The starting design was a 116-residue nanobody directed at a DUF2769 domain-containing protein from Archaea.

Target sequence: MEGMKDMSEEERTQAIEKIKEVCKTFCGECPSYKGTGETELAFCALGKSNAIKEEKGCLCPSCPITGQMSLRWNYYCTRGAGKEQSAAGNAEK

Starting nanobody sequence: QVQLQESGGGLVQPGGSLRLSCAASGDIRSFYNTGWYRQSPGKQRELVATIFRDGGKYHVYSVKGRFTISRENAKNAWYLQMNSLKPEDTGVYYCHALSENYSESWGQGTQVTVSS

Co-folded model of the target and the binder:
Amino acid sequence: MEGMKDMSEEERTQAIEKIKEVCKTFCGECPSYKGTGETELAFCALGKSNAIKEEKGCLCPSCPITGQMSLRWNYYCTRGAGKEQSAAGNAEK
Amino acid sequence: QVQLQESGGGLVQPGGSLRLSCAASGDIRSFYNTGWYRQSPGKQRELVATIFRDGGKYHVYSVKGRFTISRENAKNAWYLQMNSLKPEDTGVYYCHALSENYSESWGQGTQVTVSS
Repeated sequence: MEGMKDMSEEERTQAIEKIKEVCKTFCGECPSYKGTGETELAFCALGKSNAIKEEKGCLCPSCPITGQMSLRWNYYCTRGAGKEQSAAGNAEK
Repeated sequence: QVQLQESGGGLVQPGGSLRLSCAASGDIRSFYNTGWYRQSPGKQRELVATIFRDGGKYHVYSVKGRFTISRENAKNAWYLQMNSLKPEDTGVYYCHALSENYSESWGQGTQVTVSS
């Protein structure tokens, strides 16, 4: 997140909370997130879930957050954030 | 490949209303979500609203309360009711669908112009 590294820690926290407001809707409708008991969000930025184990479908291609960040992977909840997937050489969508 | 076709765009005065329709050439029940994007001059295409497979809806903040997305599965169609239109809503509106194989389908676009 190059745009976030020049921000104060307070500014970064506020930016992440705004991202999570959008994520509540998209993750709430996501077949891989629903019913897992997971309460964390923003996996595309923060890293993979400890609770989500199955890849049952992914809404991230239509999510405004991944679009704004120009992210080109999916299943961030099981495979890791964009940075982690880039480093691992994961296939792009 | 499912093909998408928009209709209902046009010229309208501020405060006016338009209803956009998207017709799909095939069954839309398999999509993860179906929705609308817009592109204003000099800007990137942005999400406006989408409706998920289970019927849940999302509208971006700038249109919330003014625009309403809806869907008719039996007609393979979805709609955008646009009320209280403002000049900043001017742009080309595209219908969009995300398939189970993560492929995105797009319409050709319909012009919406809000001008006094």

Residues are numbered sequentially along each chain, not by an antibody scheme. Every structure and outcome reflects a computational prediction of the interface, and none was measured in a laboratory.

In the starting model, the nanobody's CDR2 lay against a target helix. Binder Thr50, Phe52 and Tyr58 shared target Phe26, with Phe52 also reaching Thr25, Glu29 and Leu59, and Tyr58 reaching Val22 and Thr25. Binder Asp54 sat near the like-charged target Glu29 and formed a salt bridge with target Lys34. In CDR1, Tyr32 rested on target Gly57 and Leu59, and Asn33 hydrogen-bonded to target Ser62.

In CDR3, Leu98 covered target Leu59 and Pro61, while Tyr102 touched target Cys58 and Pro61 and both packed and hydrogen-bonded with target Tyr75. Binder Glu104 paired with target Lys93, and framework Leu47 met target Pro64. Each round changed the best design so far, called the parent, and was judged against it.

## Round 1: position 56

Lysine in place of Gly56, in CDR2, was predicted to stabilize binding. The glycine had only grazed target Glu29, whereas the lysine packed against it. A long, positive side chain plausibly suited this acidic spot, although no salt bridge was seen. Elsewhere, binder Glu104 gained contact with target Pro61, and binder Tyr58 lost contact with target Val22. The variant became the parent.

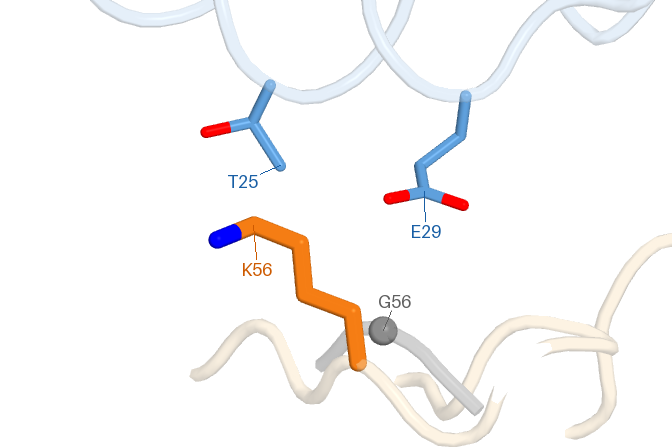
Lysine in place of binder Gly56 near target Thr25 and Glu29, with the old side chain in gray, the new one in orange and target residues in blue. Throughout, dashed lines are the polar contacts of just the one model drawn; some don't hold up in repeat predictions, and the text doesn't count them.

## Round 2: positions 54 and 56

The predicted effect of tyrosine in place of Asp54, together with valine in place of Lys56, was to weaken binding. Tyr54 removed the like-charge pairing with target Glu29 but found no stable contact of its own. Val56 still packed on Glu29, without a complementary charge. Binder Tyr58 regained target Val22 and binder His96 met target Ser62, but the salt bridge from binder Glu104 to target Lys93 disappeared. The lost charge pairings may have mattered, though the two changes could not be separated. The parent was kept.

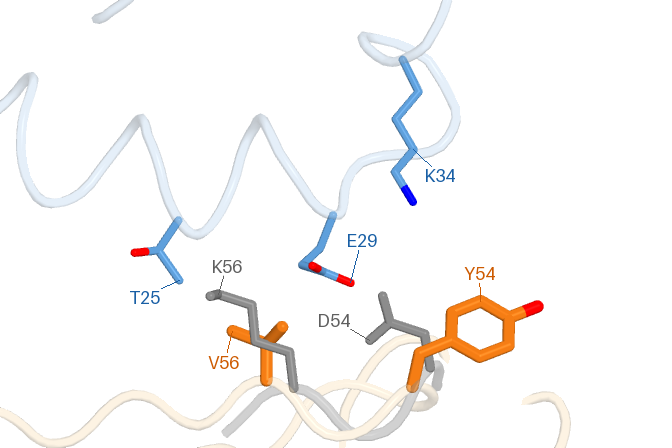
Tyrosine in place of binder Asp54 and valine in place of binder Lys56, with target Thr25, Glu29 and Lys34.

## Round 3: position 102

Given asparagine in place of Tyr102, in CDR3, the nanobody was expected to bind better. In the parent's model, the tyrosine had packed on target Asn74. The asparagine instead lay against target Cys58 and hydrogen-bonded to its backbone. The smaller amide appeared to fit closer to this loop and satisfy a main-chain polar group. The change was carried forward alongside binder Lys56.

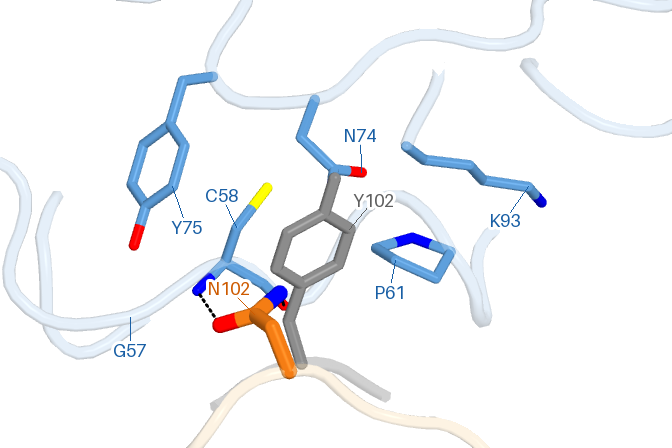
Asparagine in place of binder Tyr102, with target Gly57, Cys58, Pro61, Asn74, Tyr75 and Lys93.

## Round 4: positions 52 and 102

Valine in place of Phe52 and serine in place of Asn102 were together predicted to be strongly destabilizing. The variant could not be placed reliably on the target. In the parent, the Phe52 ring had spanned target Thr25, Phe26, Glu29 and Leu59, and Asn102 had held the backbone of target Cys58. Both replacements were shorter and may have fallen short of these partners, but neither was tested alone. The parent stood.

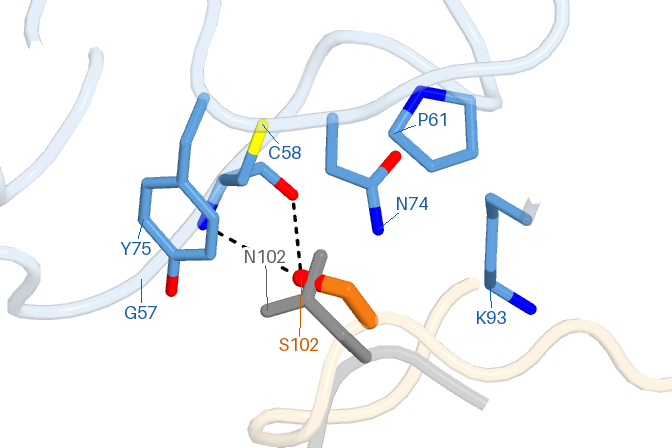
Serine in place of binder Asn102, with target Gly57, Cys58, Pro61, Asn74, Tyr75 and Lys93.

## Round 5: position 32

What lysine in place of Tyr32 did to predicted binding was to weaken it sharply. No dependable binding mode emerged. The CDR1 tyrosine had packed on target Pro31, Gly57 and Leu59 and hydrogen-bonded to the backbone of target Lys56. A flexible, charged side chain probably could not replace a flat ring on this largely nonpolar loop surface. Tyr32 was retained.

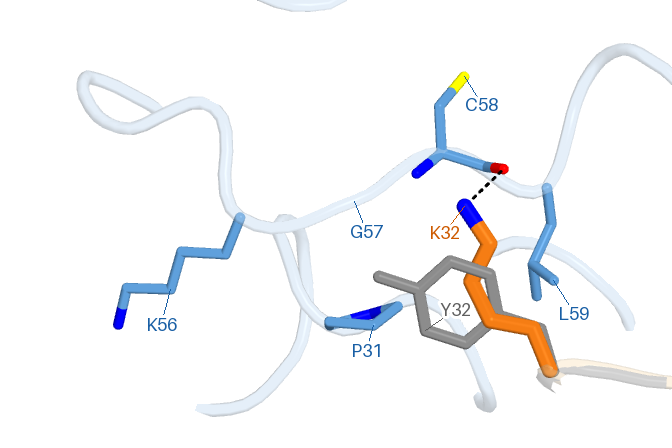
Lysine in place of binder Tyr32, with target Pro31, Lys56, Gly57, Cys58 and Leu59.

## Round 6: positions 52 and 98

With lysine in place of Phe52 and isoleucine in place of Leu98, the nanobody was expected to bind far worse. Its position on the target became uncertain. Both original residues had touched target Leu59, with Phe52 extending to the helix around target Phe26 and Leu98 to target Pro61. Lysine would have brought charge into this hydrophobic cluster, and isoleucine would have moved a branch closer to the binder's backbone. Either could have contributed, and neither was kept.

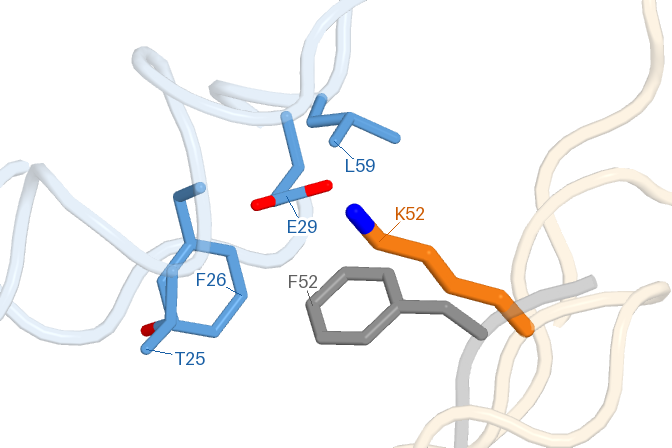
Lysine in place of binder Phe52, with target Thr25, Phe26, Glu29 and Leu59.

## Round 7: positions 98 and 102

Valine in place of Leu98, combined with leucine in place of Asn102, was computed to be highly unfavorable for binding. The modelling yielded no trustworthy complex. Valine shortened the side chain that had covered target Leu59 and Pro61, while leucine lacked the amide that had bonded to the backbone of target Cys58. This pairing could not show which loss mattered more. The parent was unchanged.

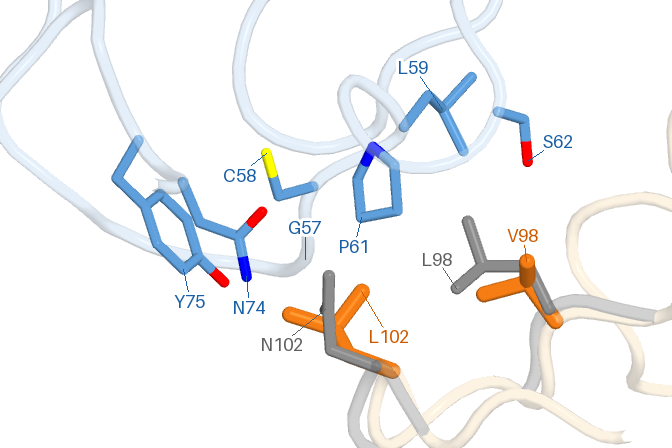
Valine in place of binder Leu98 and leucine in place of binder Asn102, overlaid on the parent's pose, with target Gly57, Cys58, Leu59, Pro61, Ser62, Asn74 and Tyr75.

## Round 8: position 57

Threonine in place of Lys57, in CDR2, left predicted binding about as it was. Neither residue made lasting contact with the target, which probably explained the indifference to size and charge. The neighboring binder Lys56 lost its packing on target Thr25 with little apparent cost. The change was not adopted.

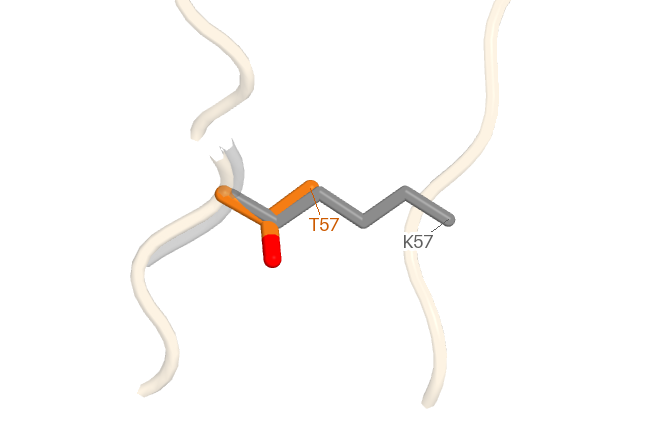
Threonine in place of binder Lys57, with no target residue near enough to be drawn.

## Round 9: position 50

Given tryptophan in place of Thr50, the nanobody was predicted to bind much more weakly. No convincing arrangement of the two proteins was found. The small threonine had packed on target Phe26, which binder Phe52 and Tyr58 also contacted. A bulky indole probably had no room in this occupied space. Thr50 stayed.

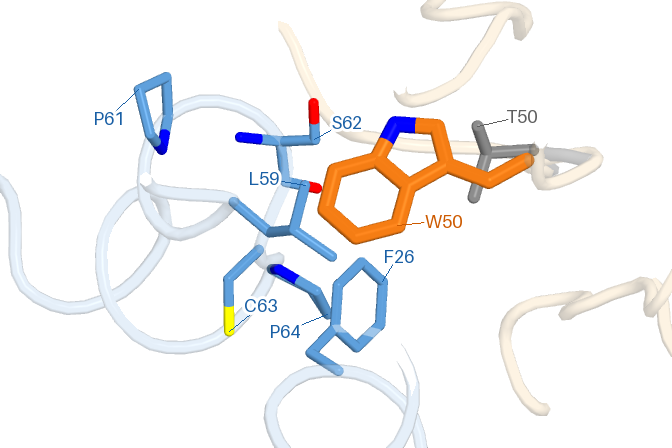
Tryptophan in place of binder Thr50, overlaid on the parent's pose, with target Phe26, Leu59, Pro61, Ser62, Cys63 and Pro64.

## Round 10: position 52

Glutamate in place of Phe52 was predicted to destabilize binding severely. The nanobody had no well-defined placement. The change removed the ring from target Thr25, Phe26 and Leu59, and would have put a negative charge near target Glu29. As a single change, it showed that altering this position was enough to undo the modelled complex, consistent with rounds 4 and 6. Phe52 was retained.

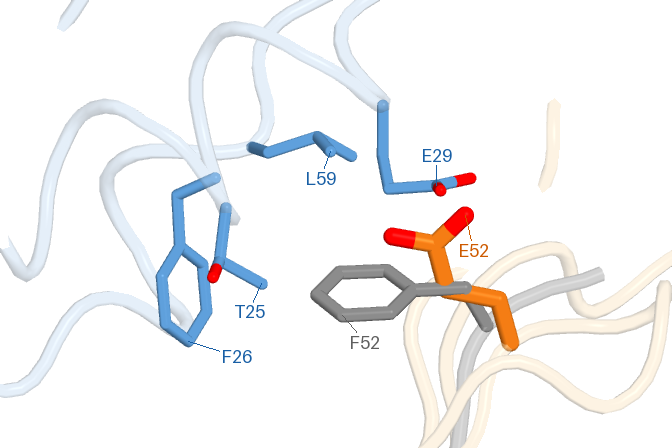
Glutamate in place of binder Phe52, overlaid on the parent's pose, with target Thr25, Phe26, Glu29 and Leu59.

## Round 11: position 98

The computed effect of threonine in place of Leu98 was weaker binding. The leucine had packed on target Leu59 and Pro61, whereas the threonine only brushed target Cys58 and Ser62. The shorter, more polar side chain apparently left that hydrophobic patch uncovered. Binder Tyr37 gained a hydrogen bond to the backbone of target Ser62, while binder Lys56 lost target Thr25. The parent was kept.

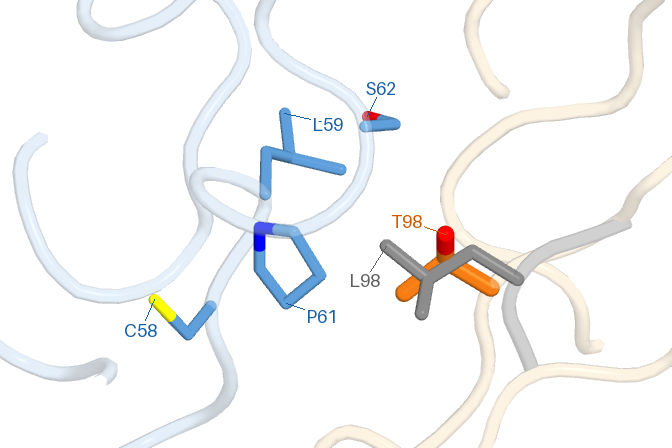
Threonine in place of binder Leu98, with target Cys58, Leu59, Pro61 and Ser62.

## Round 12: position 102

With tryptophan in place of Asn102, the nanobody was expected to bind worse. The indole spread over target Pro31, Gly57, Cys58 and Leu59, but the hydrogen bond to the Cys58 backbone was gone. Binder Tyr32 also lost its packing on target Gly57 and its bond to the backbone of target Lys56, suggesting that the tryptophan had intruded on its site. New contacts from binder Asn33 and Tyr37 to target Ser62 did not make up the difference, and Asn102 remained.

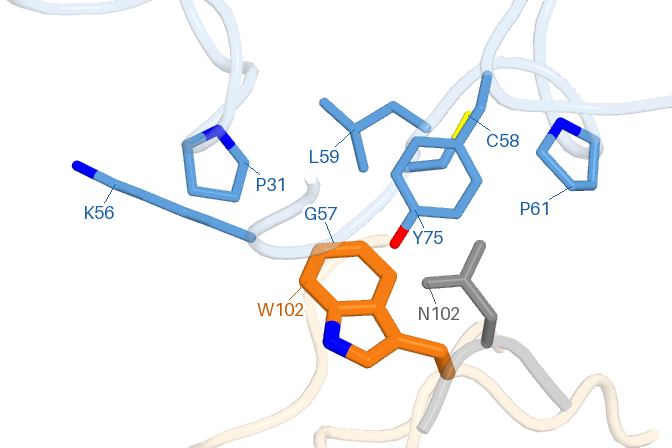
Tryptophan in place of binder Asn102, with target Pro31, Lys56, Gly57, Cys58, Leu59, Pro61 and Tyr75.

## Round 13: position 102

Leucine in place of Asn102, this time alone, was predicted to be strongly destabilizing. No reliable complex was obtained. Leucine could not reproduce the bond to the target Cys58 backbone, but the tryptophan had also lacked it and had cost less, so the contacts did not explain the size of the drop. This change alone could have accounted for round 7, leaving the effect of Val98 unresolved. It was discarded.

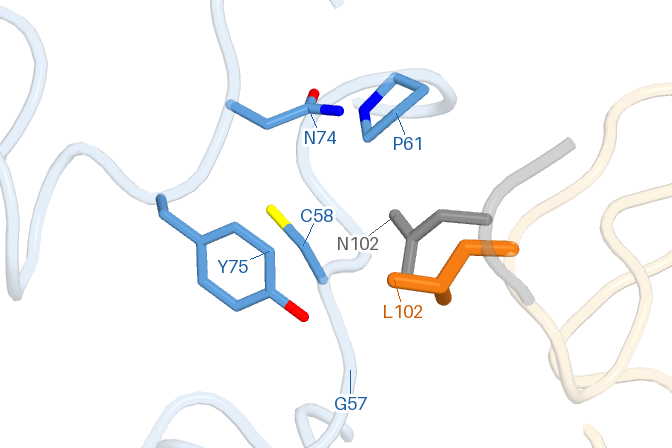
Leucine in place of binder Asn102, overlaid on the parent's pose, with target Gly57, Cys58, Pro61, Asn74 and Tyr75.

## Round 14: position 33

What tyrosine in place of Asn33 did to predicted binding was to reduce it greatly. The model no longer settled on a credible binding mode. The compact CDR1 asparagine had hydrogen-bonded to target Ser62. Tyrosine's hydroxyl lies much farther from the backbone, so the change probably broke that bond and crowded the interface. The parent stood.

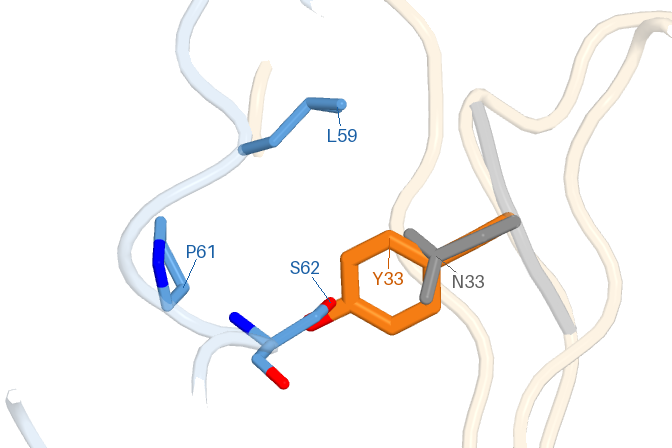
Tyrosine in place of binder Asn33, overlaid on the parent's pose, with target Leu59, Pro61 and Ser62.

## Round 15: positions 54 and 104

Given glutamine in place of Asp54 and tryptophan in place of Glu104, the nanobody was expected to bind less well. Gln54 relieved the like-charge pairing with target Glu29 but made only marginal contact with it. Trp104 kept the packing on target Pro61 and gave up the salt bridge to target Lys93. Binder Asn102 also stopped packing on target Cys58, while binder Tyr37 bonded to the backbone of target Ser62. The lost salt bridge was a plausible but unisolated cause. Neither change was kept.

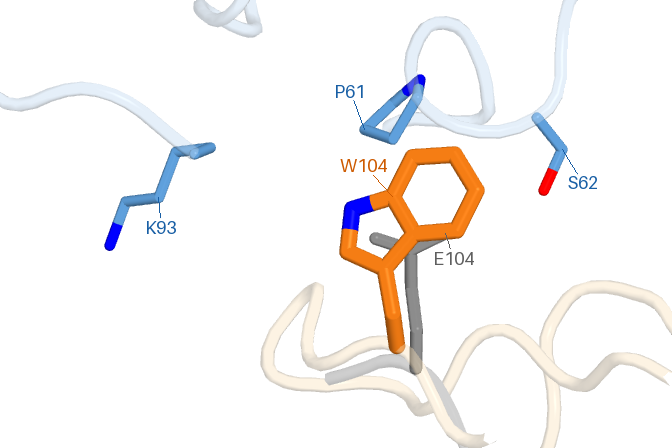
Tryptophan in place of binder Glu104, with target Pro61, Ser62 and Lys93.

## Round 16: positions 54 and 102

Serine in place of Asp54 and isoleucine in place of Asn102 were together predicted to stabilize binding. Ser54 replaced the like-charge pairing with a hydrogen bond to target Glu29. Ile102 gave up the backbone bond to target Cys58 but packed on target Gly57, Cys58, Pro61 and Tyr75. Binder His96 gained target Ser62, and binder Tyr32 lost its bond to the backbone of target Lys56.

The contrast with leucine suggested that shape mattered at position 102, although Ser54 had been absent from the leucine variants and neither change could be credited alone. Both entered the new parent, joining binder Lys56.

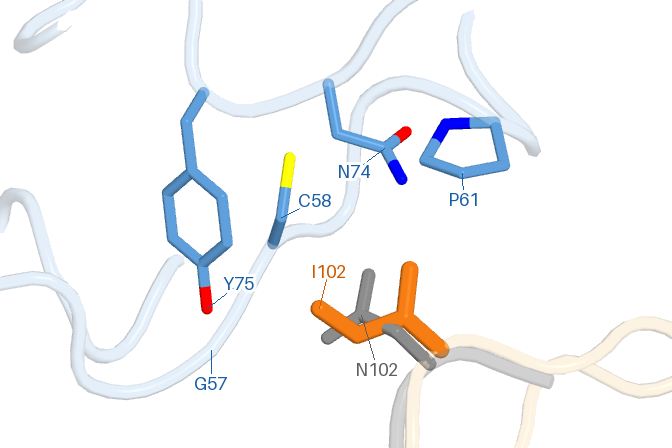
Isoleucine in place of binder Asn102, with target Gly57, Cys58, Pro61, Asn74 and Tyr75.

## Round 17: positions 58 and 98

The predicted effect of phenylalanine in place of Tyr58, with isoleucine in place of Leu98, was to weaken binding greatly. Phe58 kept the tyrosine's packing on target Val22, Thr25, Phe26 and Pro64, and Ile98 kept target Leu59 and Pro61 while adding Ser62. Binder Tyr32 and Tyr37 gained hydrogen bonds to the backbone of target Lys56 and Pro61, respectively. Binder His96 lost target Ser62, and binder Ile102 lost target Gly57. These modest shifts did not explain so large a decline. The parent was kept.

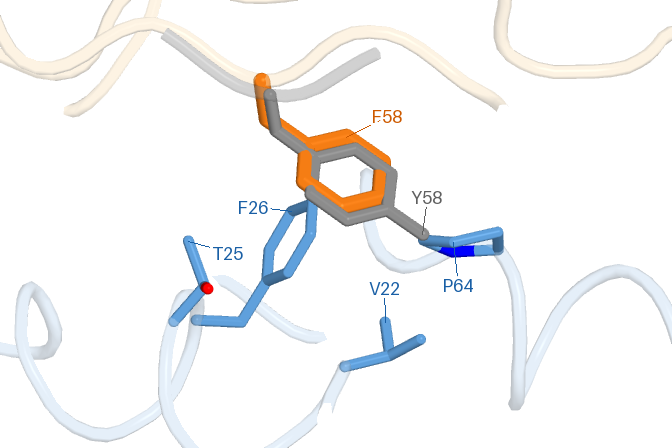
Phenylalanine in place of binder Tyr58, with target Val22, Thr25, Phe26 and Pro64.

## Round 18: positions 102 and 104

With phenylalanine in place of Ile102 and histidine in place of Glu104, the nanobody was expected to bind worse. Phe102 retained target Gly57, Cys58 and Tyr75 but lost Pro61. His104 still touched Pro61 but formed no salt bridge with target Lys93, and binder His96 lost target Ser62. That bridge had also vanished in rounds 2 and 15, suggesting that it was useful, though other changes accompanied its loss each time. Neither change was adopted.

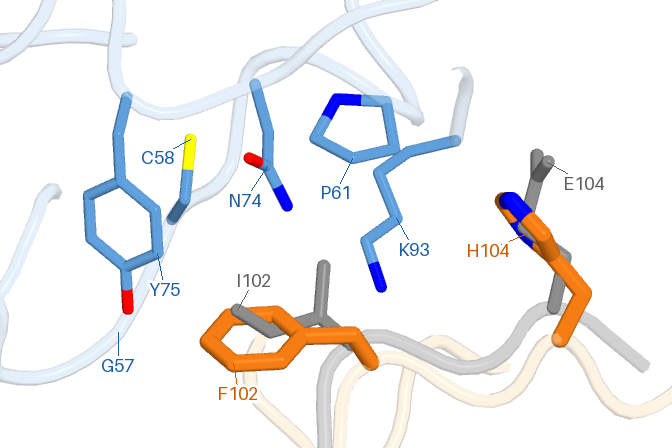
Phenylalanine in place of binder Ile102 and histidine in place of binder Glu104, with target Gly57, Cys58, Pro61, Asn74, Tyr75 and Lys93.

## Final design

The best design came from round 16, with serine in place of Asp54, lysine in place of Gly56 and isoleucine in place of Tyr102. It was predicted to bind far better than the starting design, with moderate confidence in the modelled interface. That interface also included a hydrogen bond from framework Gln44 to target Ser70.

Final nanobody sequence: QVQLQESGGGLVQPGGSLRLSCAASGDIRSFYNTGWYRQSPGKQRELVATIFRSGKKYHVYSVKGRFTISRENAKNAWYLQMNSLKPEDTGVYYCHALSENISESWGQGTQVTVSS

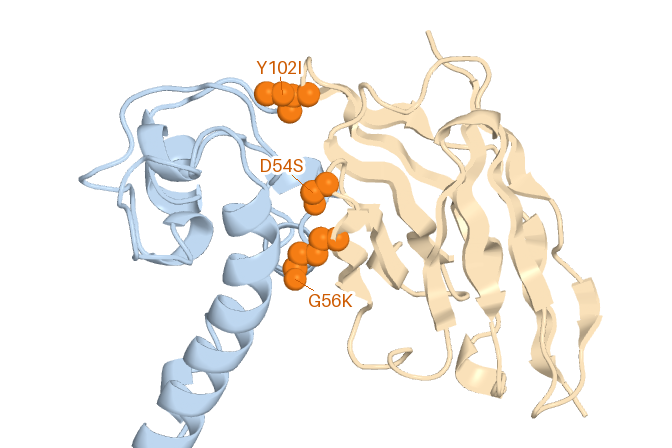
The whole final complex, with the target in pale blue, the binder in pale orange and side chains that differ from the start as orange spheres.

## What the predictions favored

The predictions favored a hydrophobic core over target Phe26, Leu59 and Pro61, supplied by an aromatic ring at binder position 52 and leucine at 98. Around it, they favored binder Tyr32 on the target loop at Gly57, a small residue at 50, and a compact hydrogen-bonding residue at 33 facing target Ser62. Binder Tyr58 covered the helix beside target Phe26, and its only replacement fared poorly as part of a pair.

At the polar edges, the favored design met target Glu29 with lysine at binder position 56 and serine at 54, and kept Glu104 opposite target Lys93. Binder position 102 was selective: asparagine bonded to the target backbone did well, as did closely packed isoleucine alongside Ser54, whereas leucine and tryptophan did not. Binder position 57 appeared to matter little.

The changes to avoid, by these predictions, were lysine at binder position 32, glutamate or similar departures from the ring at 52, bulky aromatics at 33 or 50, and a short polar residue at 98. Even conservative swaps that preserved most contacts could carry a large predicted cost.